Q: The target is the RelE toxin of the RelEB toxin-antitoxin system from Neorhizobium alkalisoli, possibly just one domain of it: MQTVIQTSVFLAQSKRCGLSDDEIQEIVAVIAADPEGGALMAGTGGARKLRHAREGQGKSGGYRTIHYFGGGDIPVFALAIYGKNEKGNLSKS

The starting binder is a 120-residue nanobody: QVQLQESGGGLVQAGGSLRLSCAASGSTFIDNLYGWYRQAPGKEREFVAGIYNPINTFYADSVKGRFTISRDNDTVYLQMNSLKPEDTAVYYCAARVVSGEGPPYVAAYWGQGTQVTVSS

This is the structural model for those sequences.
């Protein structure tokens, strides 16, 4: 399990998605447990896209994260998080 | 696109010090992950030190307490103290940039490398 650093972009996007602290911690724990998980994004030197289900809300689709894994000695970076087609849900509050 | 140029390598006796510099040009990204890597003959390139933002620094165990990474604007430094012969390698600067606008995008850039040789 590796350290995960949450970037400023990731933090801002998490708030826009309306995620609770507990939900963010669960997402970060999934990334930390399997840094090589998800789909490798070509040309990025180790960035990966991963889907996350959102529980307790009845939503399907959930969220996607982009994280960077550059090797065992480097912290994992949570780079971005966004919901599929959920921009309207966050902007109207 | 980002271009990286290392400087400051050279020959030094064991116990000595060197300071490497990495000048980044063409960067419009302020949220960059910078790092130093090294490759000795016959070995794979290995991570040395990284910096994210002014305060997030991290190091390979083999260099902790001896090396210090820092950043001033678009110049990244590696202060190497108490050098040992096993630190002999070509040292590379790397940058990973993340677009904050539009669809997220990550790109990696590397410098040409600078030789560090530590004699006993």
């Amino acid at each position: 399990m590796q350290t995960v650093i949450q970037t400023s972009v990731f933090l801002a996007q998490s708030k826009r998605c309306g995620l609770s602290d507990d939900e963010i911690q669960e997402i970060v724990a999934v990334i930390a447990a399997d840094p090589e998980g998800g789909a490798l994004m070509a040309g990025t030197g180790g960035a990966r896209k991963l889907r996350h289900a959102r529980e307790g809300q009845g939503k399907s689709g959930g969220y996607r994260t982009i994280h960077y894994f550059g090797g065992g000695d480097i912290p994992v970076f949570a780079l971005a998080i966004y919901g599929k087609n959920e921009k309207g849900n966050l902007s109207k509050s | 696109q980002v271009q990286l140029q290392e400087s400051g390598g050279g020959l030094v006796q064991a116990g000595g010090s060197l300071r490497l510099s990495c000048a980044a040009s063409g960067s419009t990204f302020i949220d960059n992950l910078y790092g130093w890597y090294r490759q000795a003959p016959g070995k794979e390139r290995e991570f040395v030190a990284g910096i994210y933002n002014p305060i997030n620094t991290f190091y390979a165990d083999s260099v902790k307490g001896r090396f210090t990474i820092s950043r001033d604007n678009d110049t990244v430094y590696l202060q190497m103290n108490s050098l040992k012969p096993e630190d002999t390698a070509v040292y590379y600067c790397a940058a990973r940039v993340v677009s904050g606008e539009g669809p997220p995008y990550v790109a990696a850039y590397w410098g040409q490398g600078t030789q560090v040789t530590v004699s006993s």

How does it sit?

A: The structures and binding effects here are all computed estimates that only experiments could confirm. Numbering runs sequentially along each chain, not by an antibody scheme.

In CDR1, Asp31 hydrogen-bonds to target Ser8, and Leu33 lies against the target's strands. From CDR2, Tyr52 and Phe58 meet target Phe77 and its surroundings. Framework Tyr37 and Phe47 cover the target loop at Ile74. CDR3 contributes Arg96, Val98, Pro104 and Val106. Each step mutates the best design so far, called the template.

Q: Binder Tyr52 packs against target Ile5, Thr7 and Phe77 and hydrogen-bonds to the Ser8 backbone, while binder Val98 touches target Leu79. Suppose Y52R and V98I were present. Would this be a poorer binder?

A: Yes, a far poorer one is predicted, with no reliable pose. Trading a ring for a flexible charge at a largely nonpolar patch is a plausible cause, but the two mutations aren't separated.

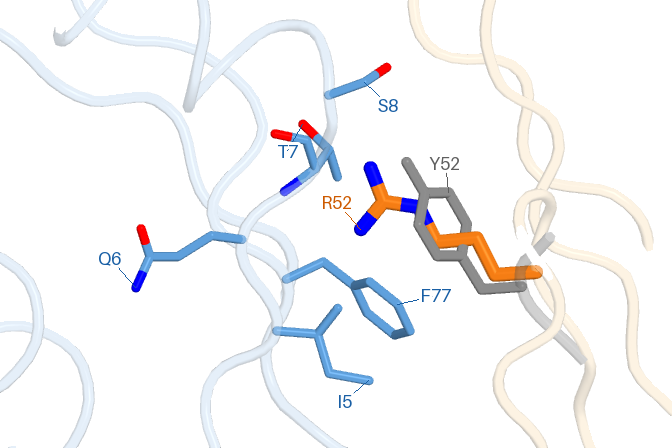
Y52R laid onto the earlier pose near target Ile5, Thr7, Ser8 and Phe77, with the old side chain gray, the new one orange and target residues blue. In every panel, a dashed line is a polar contact in that particular model; only those that persist from model to model count as bonds in the text.

Q: Binder Arg96 both hydrogen-bonds to target Tyr68 and packs against it. Is R96G an upgrade over the template?

A: No, it's a predicted downgrade, and the placement becomes uncertain. Glycine probably leaves Tyr68 uncovered and may loosen the base of CDR3.

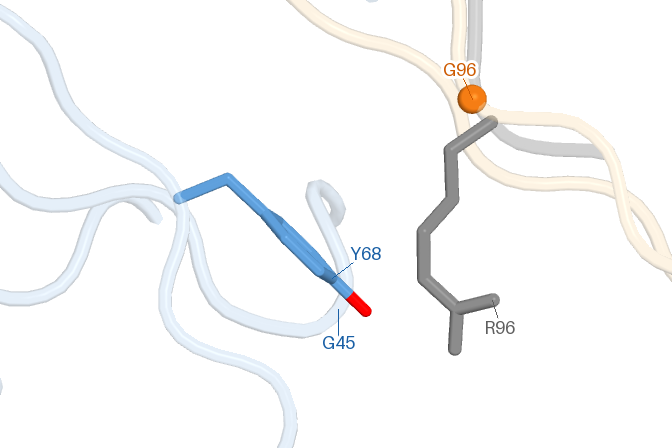
R96G beside target Gly45 and Tyr68.

Q: Binder Asp31 and Tyr52 both hydrogen-bond to target Ser8. Should I prioritize D31N with Y52F?

A: No, deprioritize the pair, since predicted binding falls and no dependable pose emerges. One mutation removes a charge and the other a hydroxyl. Either could weaken the hold on Ser8.

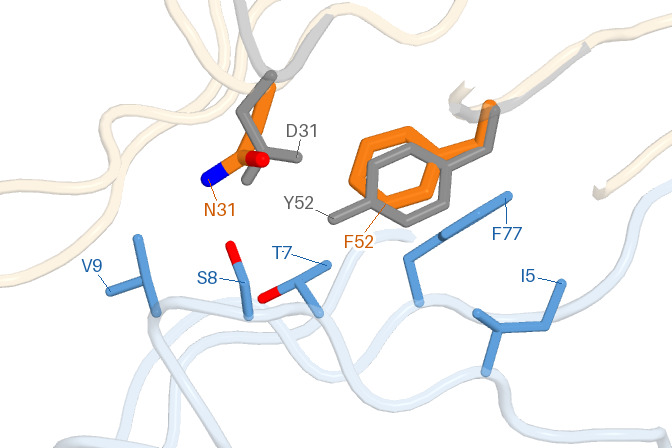
Y52F and D31N laid onto the earlier pose near target Thr7, Ser8, Val9 and Phe77.

Q: Binder Asp31 engages target Ser8, and binder Val106 rests on target Thr44 and Ala47. What would you anticipate from D31W with V106Q?

A: A steep decline in predicted binding, without a trustworthy pose. A bulky ring replaces a small polar group and an amide replaces a compact hydrophobe, so both sites may be mismatched.

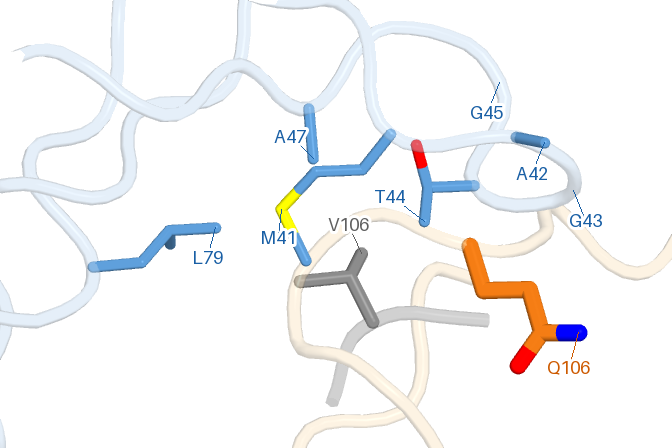
V106Q laid onto the earlier pose near target Met41, Thr44, Ala47 and Leu79.

Q: Binder Leu33 touches target Tyr68 and Phe77. After L33I, does binding go down?

A: No, it's predicted to go up, and L33I enters the template. Ile33 packs only against Phe77, so the contacts don't explain the gain. Its branching near the backbone may steady CDR1.

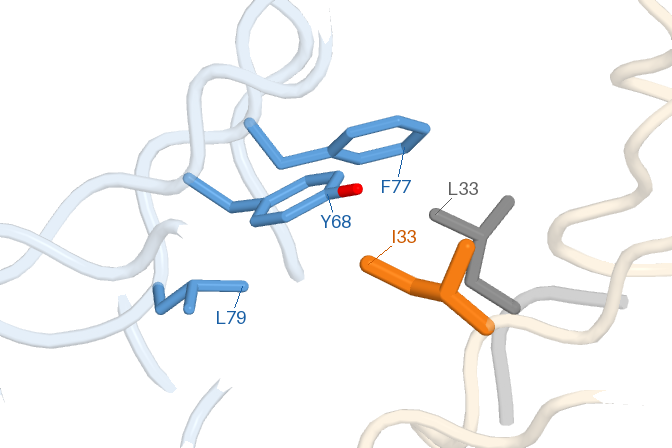
L33I near target Tyr68, Phe77 and Leu79.

Q: What would you expect from R96E, which replaces the binder arginine lying against target Tyr68?

A: It would probably weaken binding greatly, and the prediction settles on no clear pose. A short acidic side chain likely covers the ring poorly and is costly to bury there.

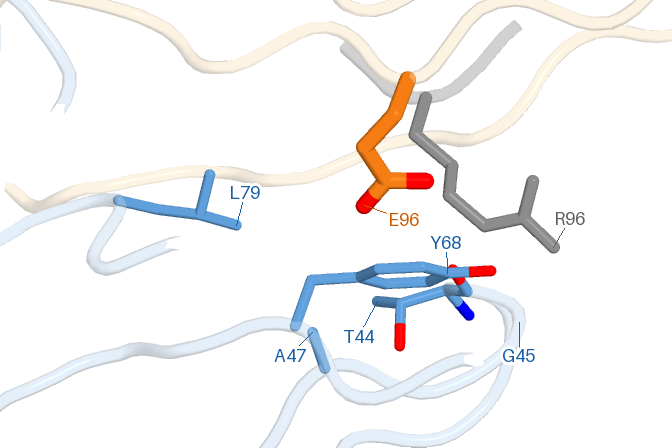
R96E near target Thr44, Tyr68 and Leu79.

Q: In the template, binder Phe58 lies on target Ile74, Pro75 and Phe77. Would F58E make a poorer binder?

A: Yes, much poorer by prediction, with no credible placement. Glutamate presumably gives up that hydrophobic packing while bringing negative charge toward target Asp73.

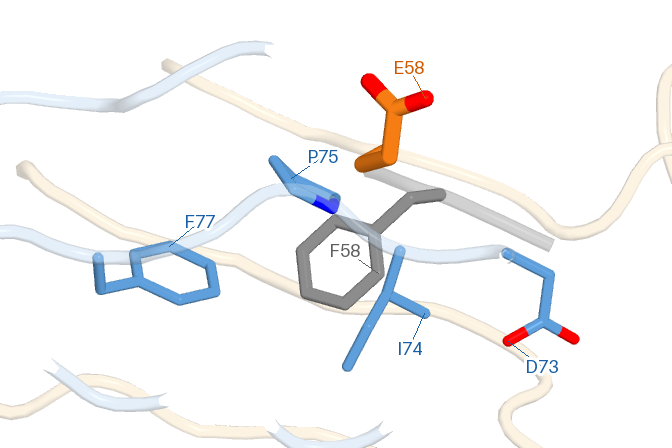
F58E near target Asp73, Ile74, Pro75 and Phe77.

Q: Binder Tyr52 still spans target Ile5, Thr7, Ser8 and Phe77. Is Y52A an upgrade?

A: No, it's a large predicted downgrade that leaves the pose unresolved. Alanine is probably too small to replace either the ring's packing or the hydrogen bond.

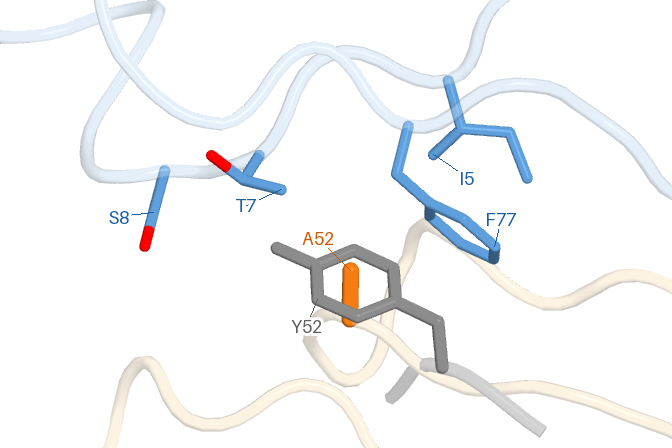
Y52A laid out beside target Ile5, Thr7, Ser8 and Phe77.

Q: Binder Asp31 now hydrogen-bonds to target Ser8 and the Val9 backbone, and also packs on Val9. Should I prioritize D31N alone?

A: No, predicted binding falls. Asn31 only grazes Ser8, and binder Phe47 loses its contact with target Asp73. These target residues begin a helix, where exposed backbone NH groups likely prefer a carboxylate to a neutral amide.

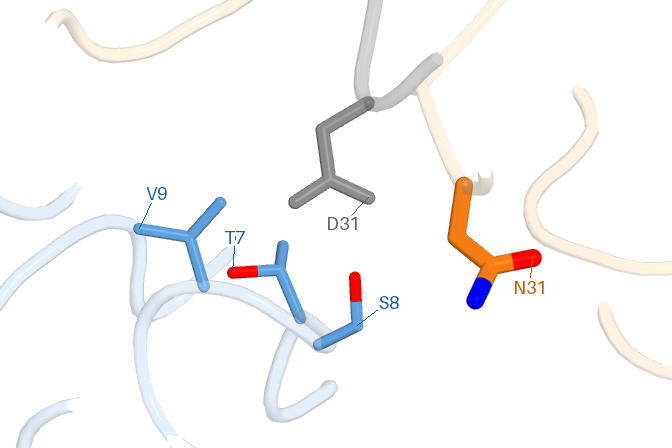
D31N beside target Thr7, Ser8 and Val9.

Q: Binder Val106 nestles among target Met41, Thr44, Ala47, Ile66 and Leu79. What would you anticipate from V106Q alone?

A: A decline in predicted binding. The pose shifts, and Gln106 merely brushes Gly43 and Thr44. Binder Arg96 gains a hydrogen bond to the Thr44 backbone and binder Tyr105 reaches Leu79. However, binder Asp31 loses its bond to Val9, and binder Pro104 leaves Ile66. Glutamine seems too long and polar for this hollow.

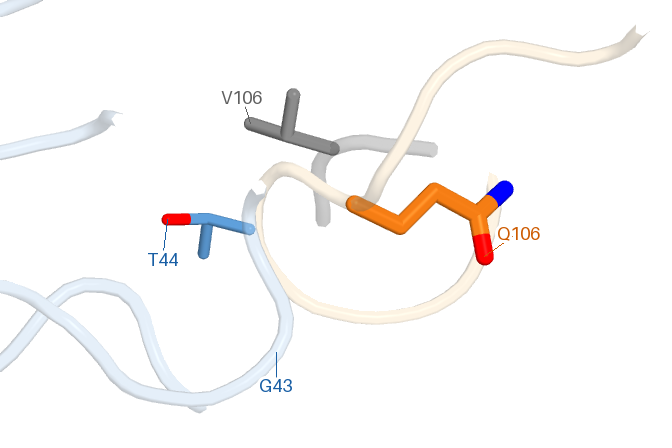
V106Q near target Gly43 and Thr44, with the old binder laid onto the new pose.

Q: Binder Arg96 bonds to and packs against target Tyr68, and binder Val98 touches target Leu79. Does binding drop after R96L with V98T?

A: No, it's predicted to rise, and both join the template. Leu96 packs against Tyr68 without the hydrogen bond, while Thr98 keeps the Leu79 contact. Given the glycine and glutamate results, position 96 seems to need nonpolar bulk more than charge. Still, neither mutation can take the credit alone.

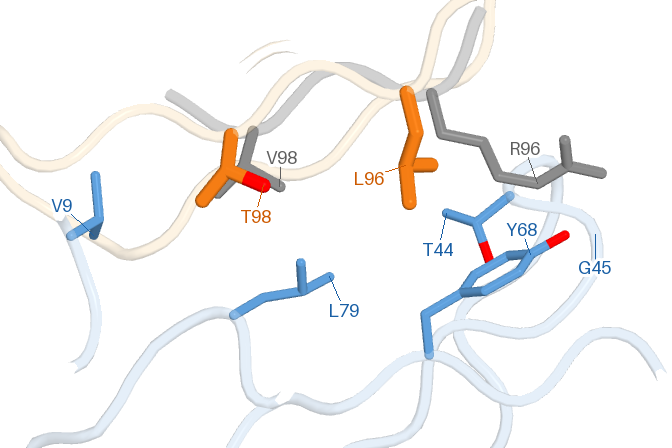
R96L and V98T near target Val9, Tyr68 and Leu79.

Q: Binder Ile33 rests on target Phe77. What would you expect I33P to do?

A: Probably weaken binding severely, and the modelled pose is unreliable. Proline lacks a backbone NH and restricts the chain, so it may distort CDR1.

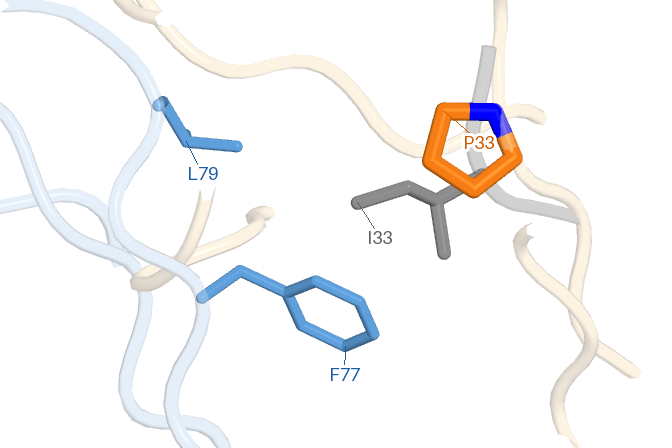
I33P laid onto the earlier pose near target Phe77 and Leu79.

Q: Binder Phe29, in CDR1, has no consistent contact with the target. Would F29T make a poorer binder?

A: No, it's predicted to be about as good. Thr29 makes no lasting contact either, which likely explains the indifference. The template keeps Phe29.

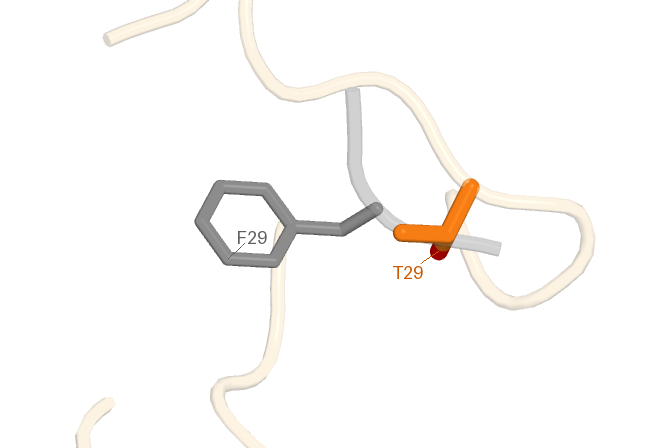
F29T, with no target residue close enough to be drawn.

Q: Binder Gly102, in CDR3, also lacks a steady contact. Is G102D an upgrade?

A: Yes, it's a predicted upgrade and becomes part of the template. Asp102 only skims target Arg16 and Tyr82, but binder Pro103 now packs against Tyr82, and Pro104 against target Ala80. Replacing glycine may settle the loop, perhaps helped by attraction to Arg16.

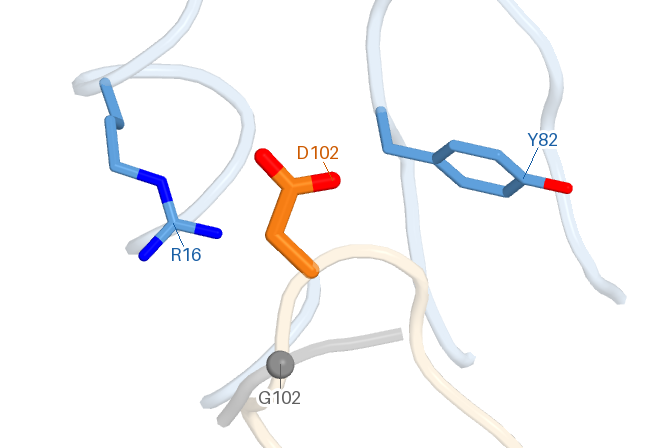
G102D near target Arg16 and Tyr82.

Q: Binder Ile33 packs against target Phe77, while binder Tyr59, in CDR2, just grazes target Asp73. Should I prioritize I33M with Y59K?

A: No, predicted binding falls. Both new residues keep much the same contacts, but binder Tyr52 loses target Ile5. Flexible methionine may support its neighbors less well, though Lys59 could equally be responsible.

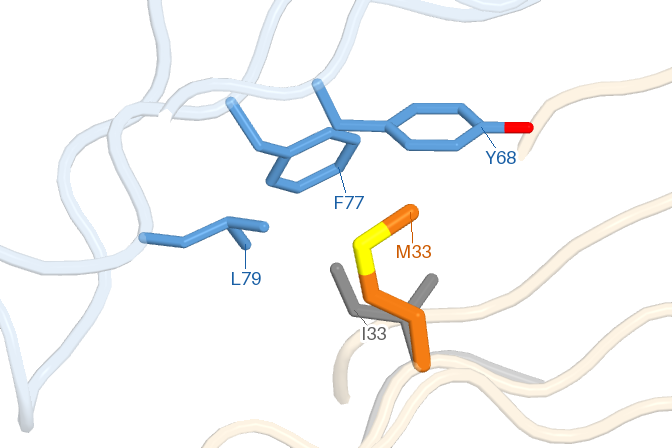
I33M near target Tyr68, Phe77 and Leu79.

Q: Binder Tyr52 holds target Ile5, Thr7, Ser8 and Phe77, and binder Leu96 covers target Tyr68 and Leu79. What would you anticipate from Y52R with L96W?

A: A sharp predicted decline, in a different pose. Arg52 hydrogen-bonds to the target's Gln6 backbone and touches Thr7, while Trp96 lands on Pro75 and Phe77. The original arrangement may not accommodate these larger residues, but their effects can't be told apart.

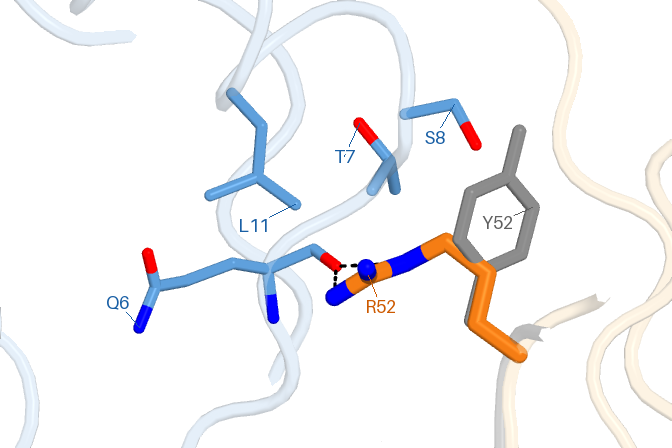
Y52R near target Gln6, Thr7 and Ser8, with the old binder laid onto the new pose.

Q: Binder Phe29 has no steady partner, and binder Gly100, in CDR3, lightly touches target Val9, Gln13 and Arg16. Does binding go down after F29T with G100E?

A: No, it stays about level in the prediction, so the template stands. Neither new residue keeps up a contact, suggesting both are peripheral.

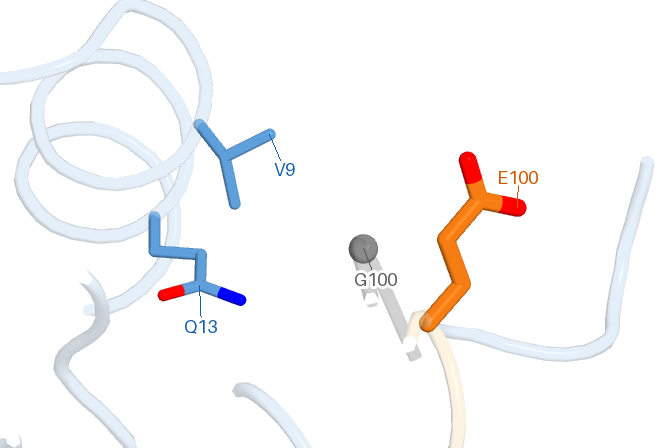
G100E near target Val9 and Gln13.

Q: Binder Tyr105, in CDR3, makes no persistent contact. What would you expect Y105D to do to binding?

A: Probably nothing, according to the prediction, and it isn't carried forward. Asp105 only brushes target Met41, so this side chain likely remains mostly in solvent.

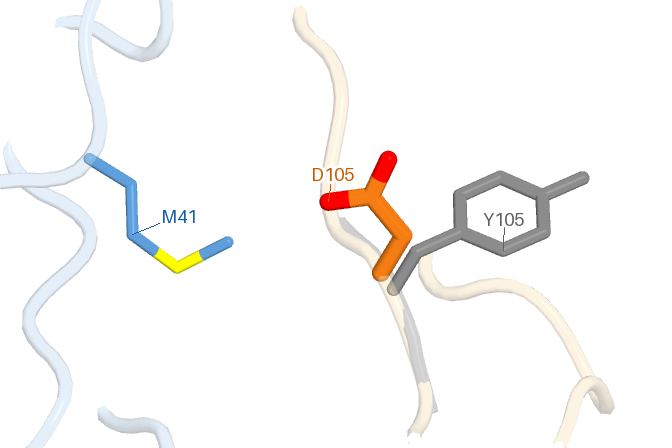
Y105D near target Met41.

Q: Suppose G100E came alone, replacing the binder glycine that skims target Val9, Gln13 and Arg16. Would that be a poorer binder?

A: No, it's predicted to be about as good, and the template is unchanged. Glu100 just grazes Val9 and forms no salt bridge with Arg16. A nearby opposite charge is apparently not enough.

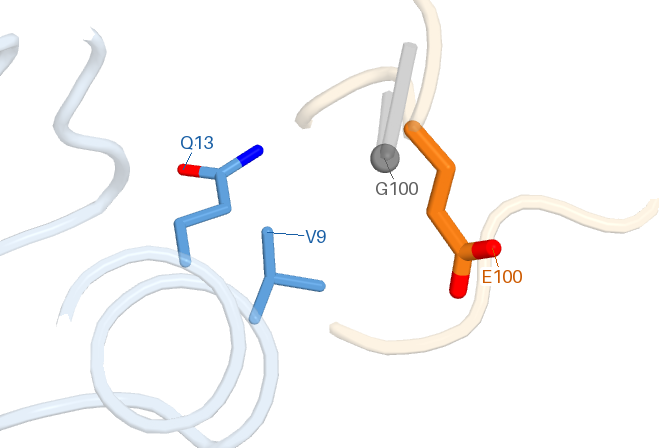
G100E beside target Val9 and Gln13.

Q: Which design comes out best overall?

A: The template carrying L33I, R96L, V98T and G102D. It is predicted to bind far better than the start, with a confidently modelled interface: QVQLQESGGGLVQAGGSLRLSCAASGSTFIDNIYGWYRQAPGKEREFVAGIYNPINTFYADSVKGRFTISRDNDTVYLQMNSLKPEDTAVYYCAALVTSGEDPPYVAAYWGQGTQVTVSS

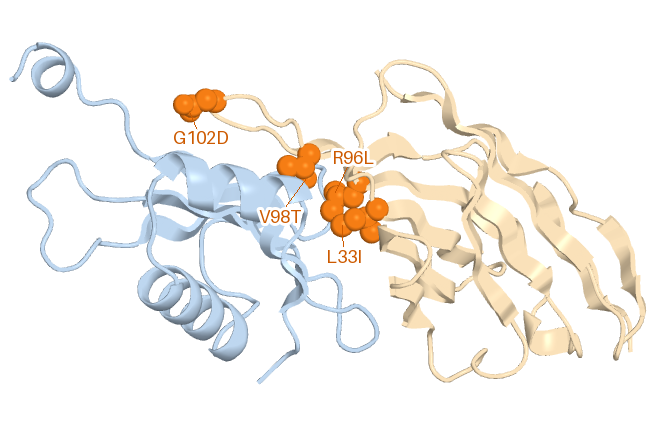
The final complex, with the target pale blue, the binder pale orange and side chains that differ from the start as orange spheres.

Q: What does this target want from a binder?

A: The predictions favor hydrophobic cover over the target's strands, with a polar anchor at the start of its Ser8 helix. Binder position 31 supplies that anchor best as aspartate, bonding to target Thr7, Ser8 and Val9. Tyr52 bridges the two regions, and Phe58 provides a ring against target Ile74, Pro75 and Phe77.

Elsewhere on the binder, they favor isoleucine at 33 against target Phe77, Leu96 paired with Thr98 over target Tyr68 and Leu79, and compact valine at 106 against target Ile66 and Leu79. Aspartate at 102 accompanies packing of the neighboring prolines on target Ala80 and Tyr82. Positions 29, 100 and 105 tolerate the substitutions tried.

They disfavor acids at 58 or 96, stripping the side chain at 52 or 96, neutralizing Asp31, proline at 33 and glutamine at 106.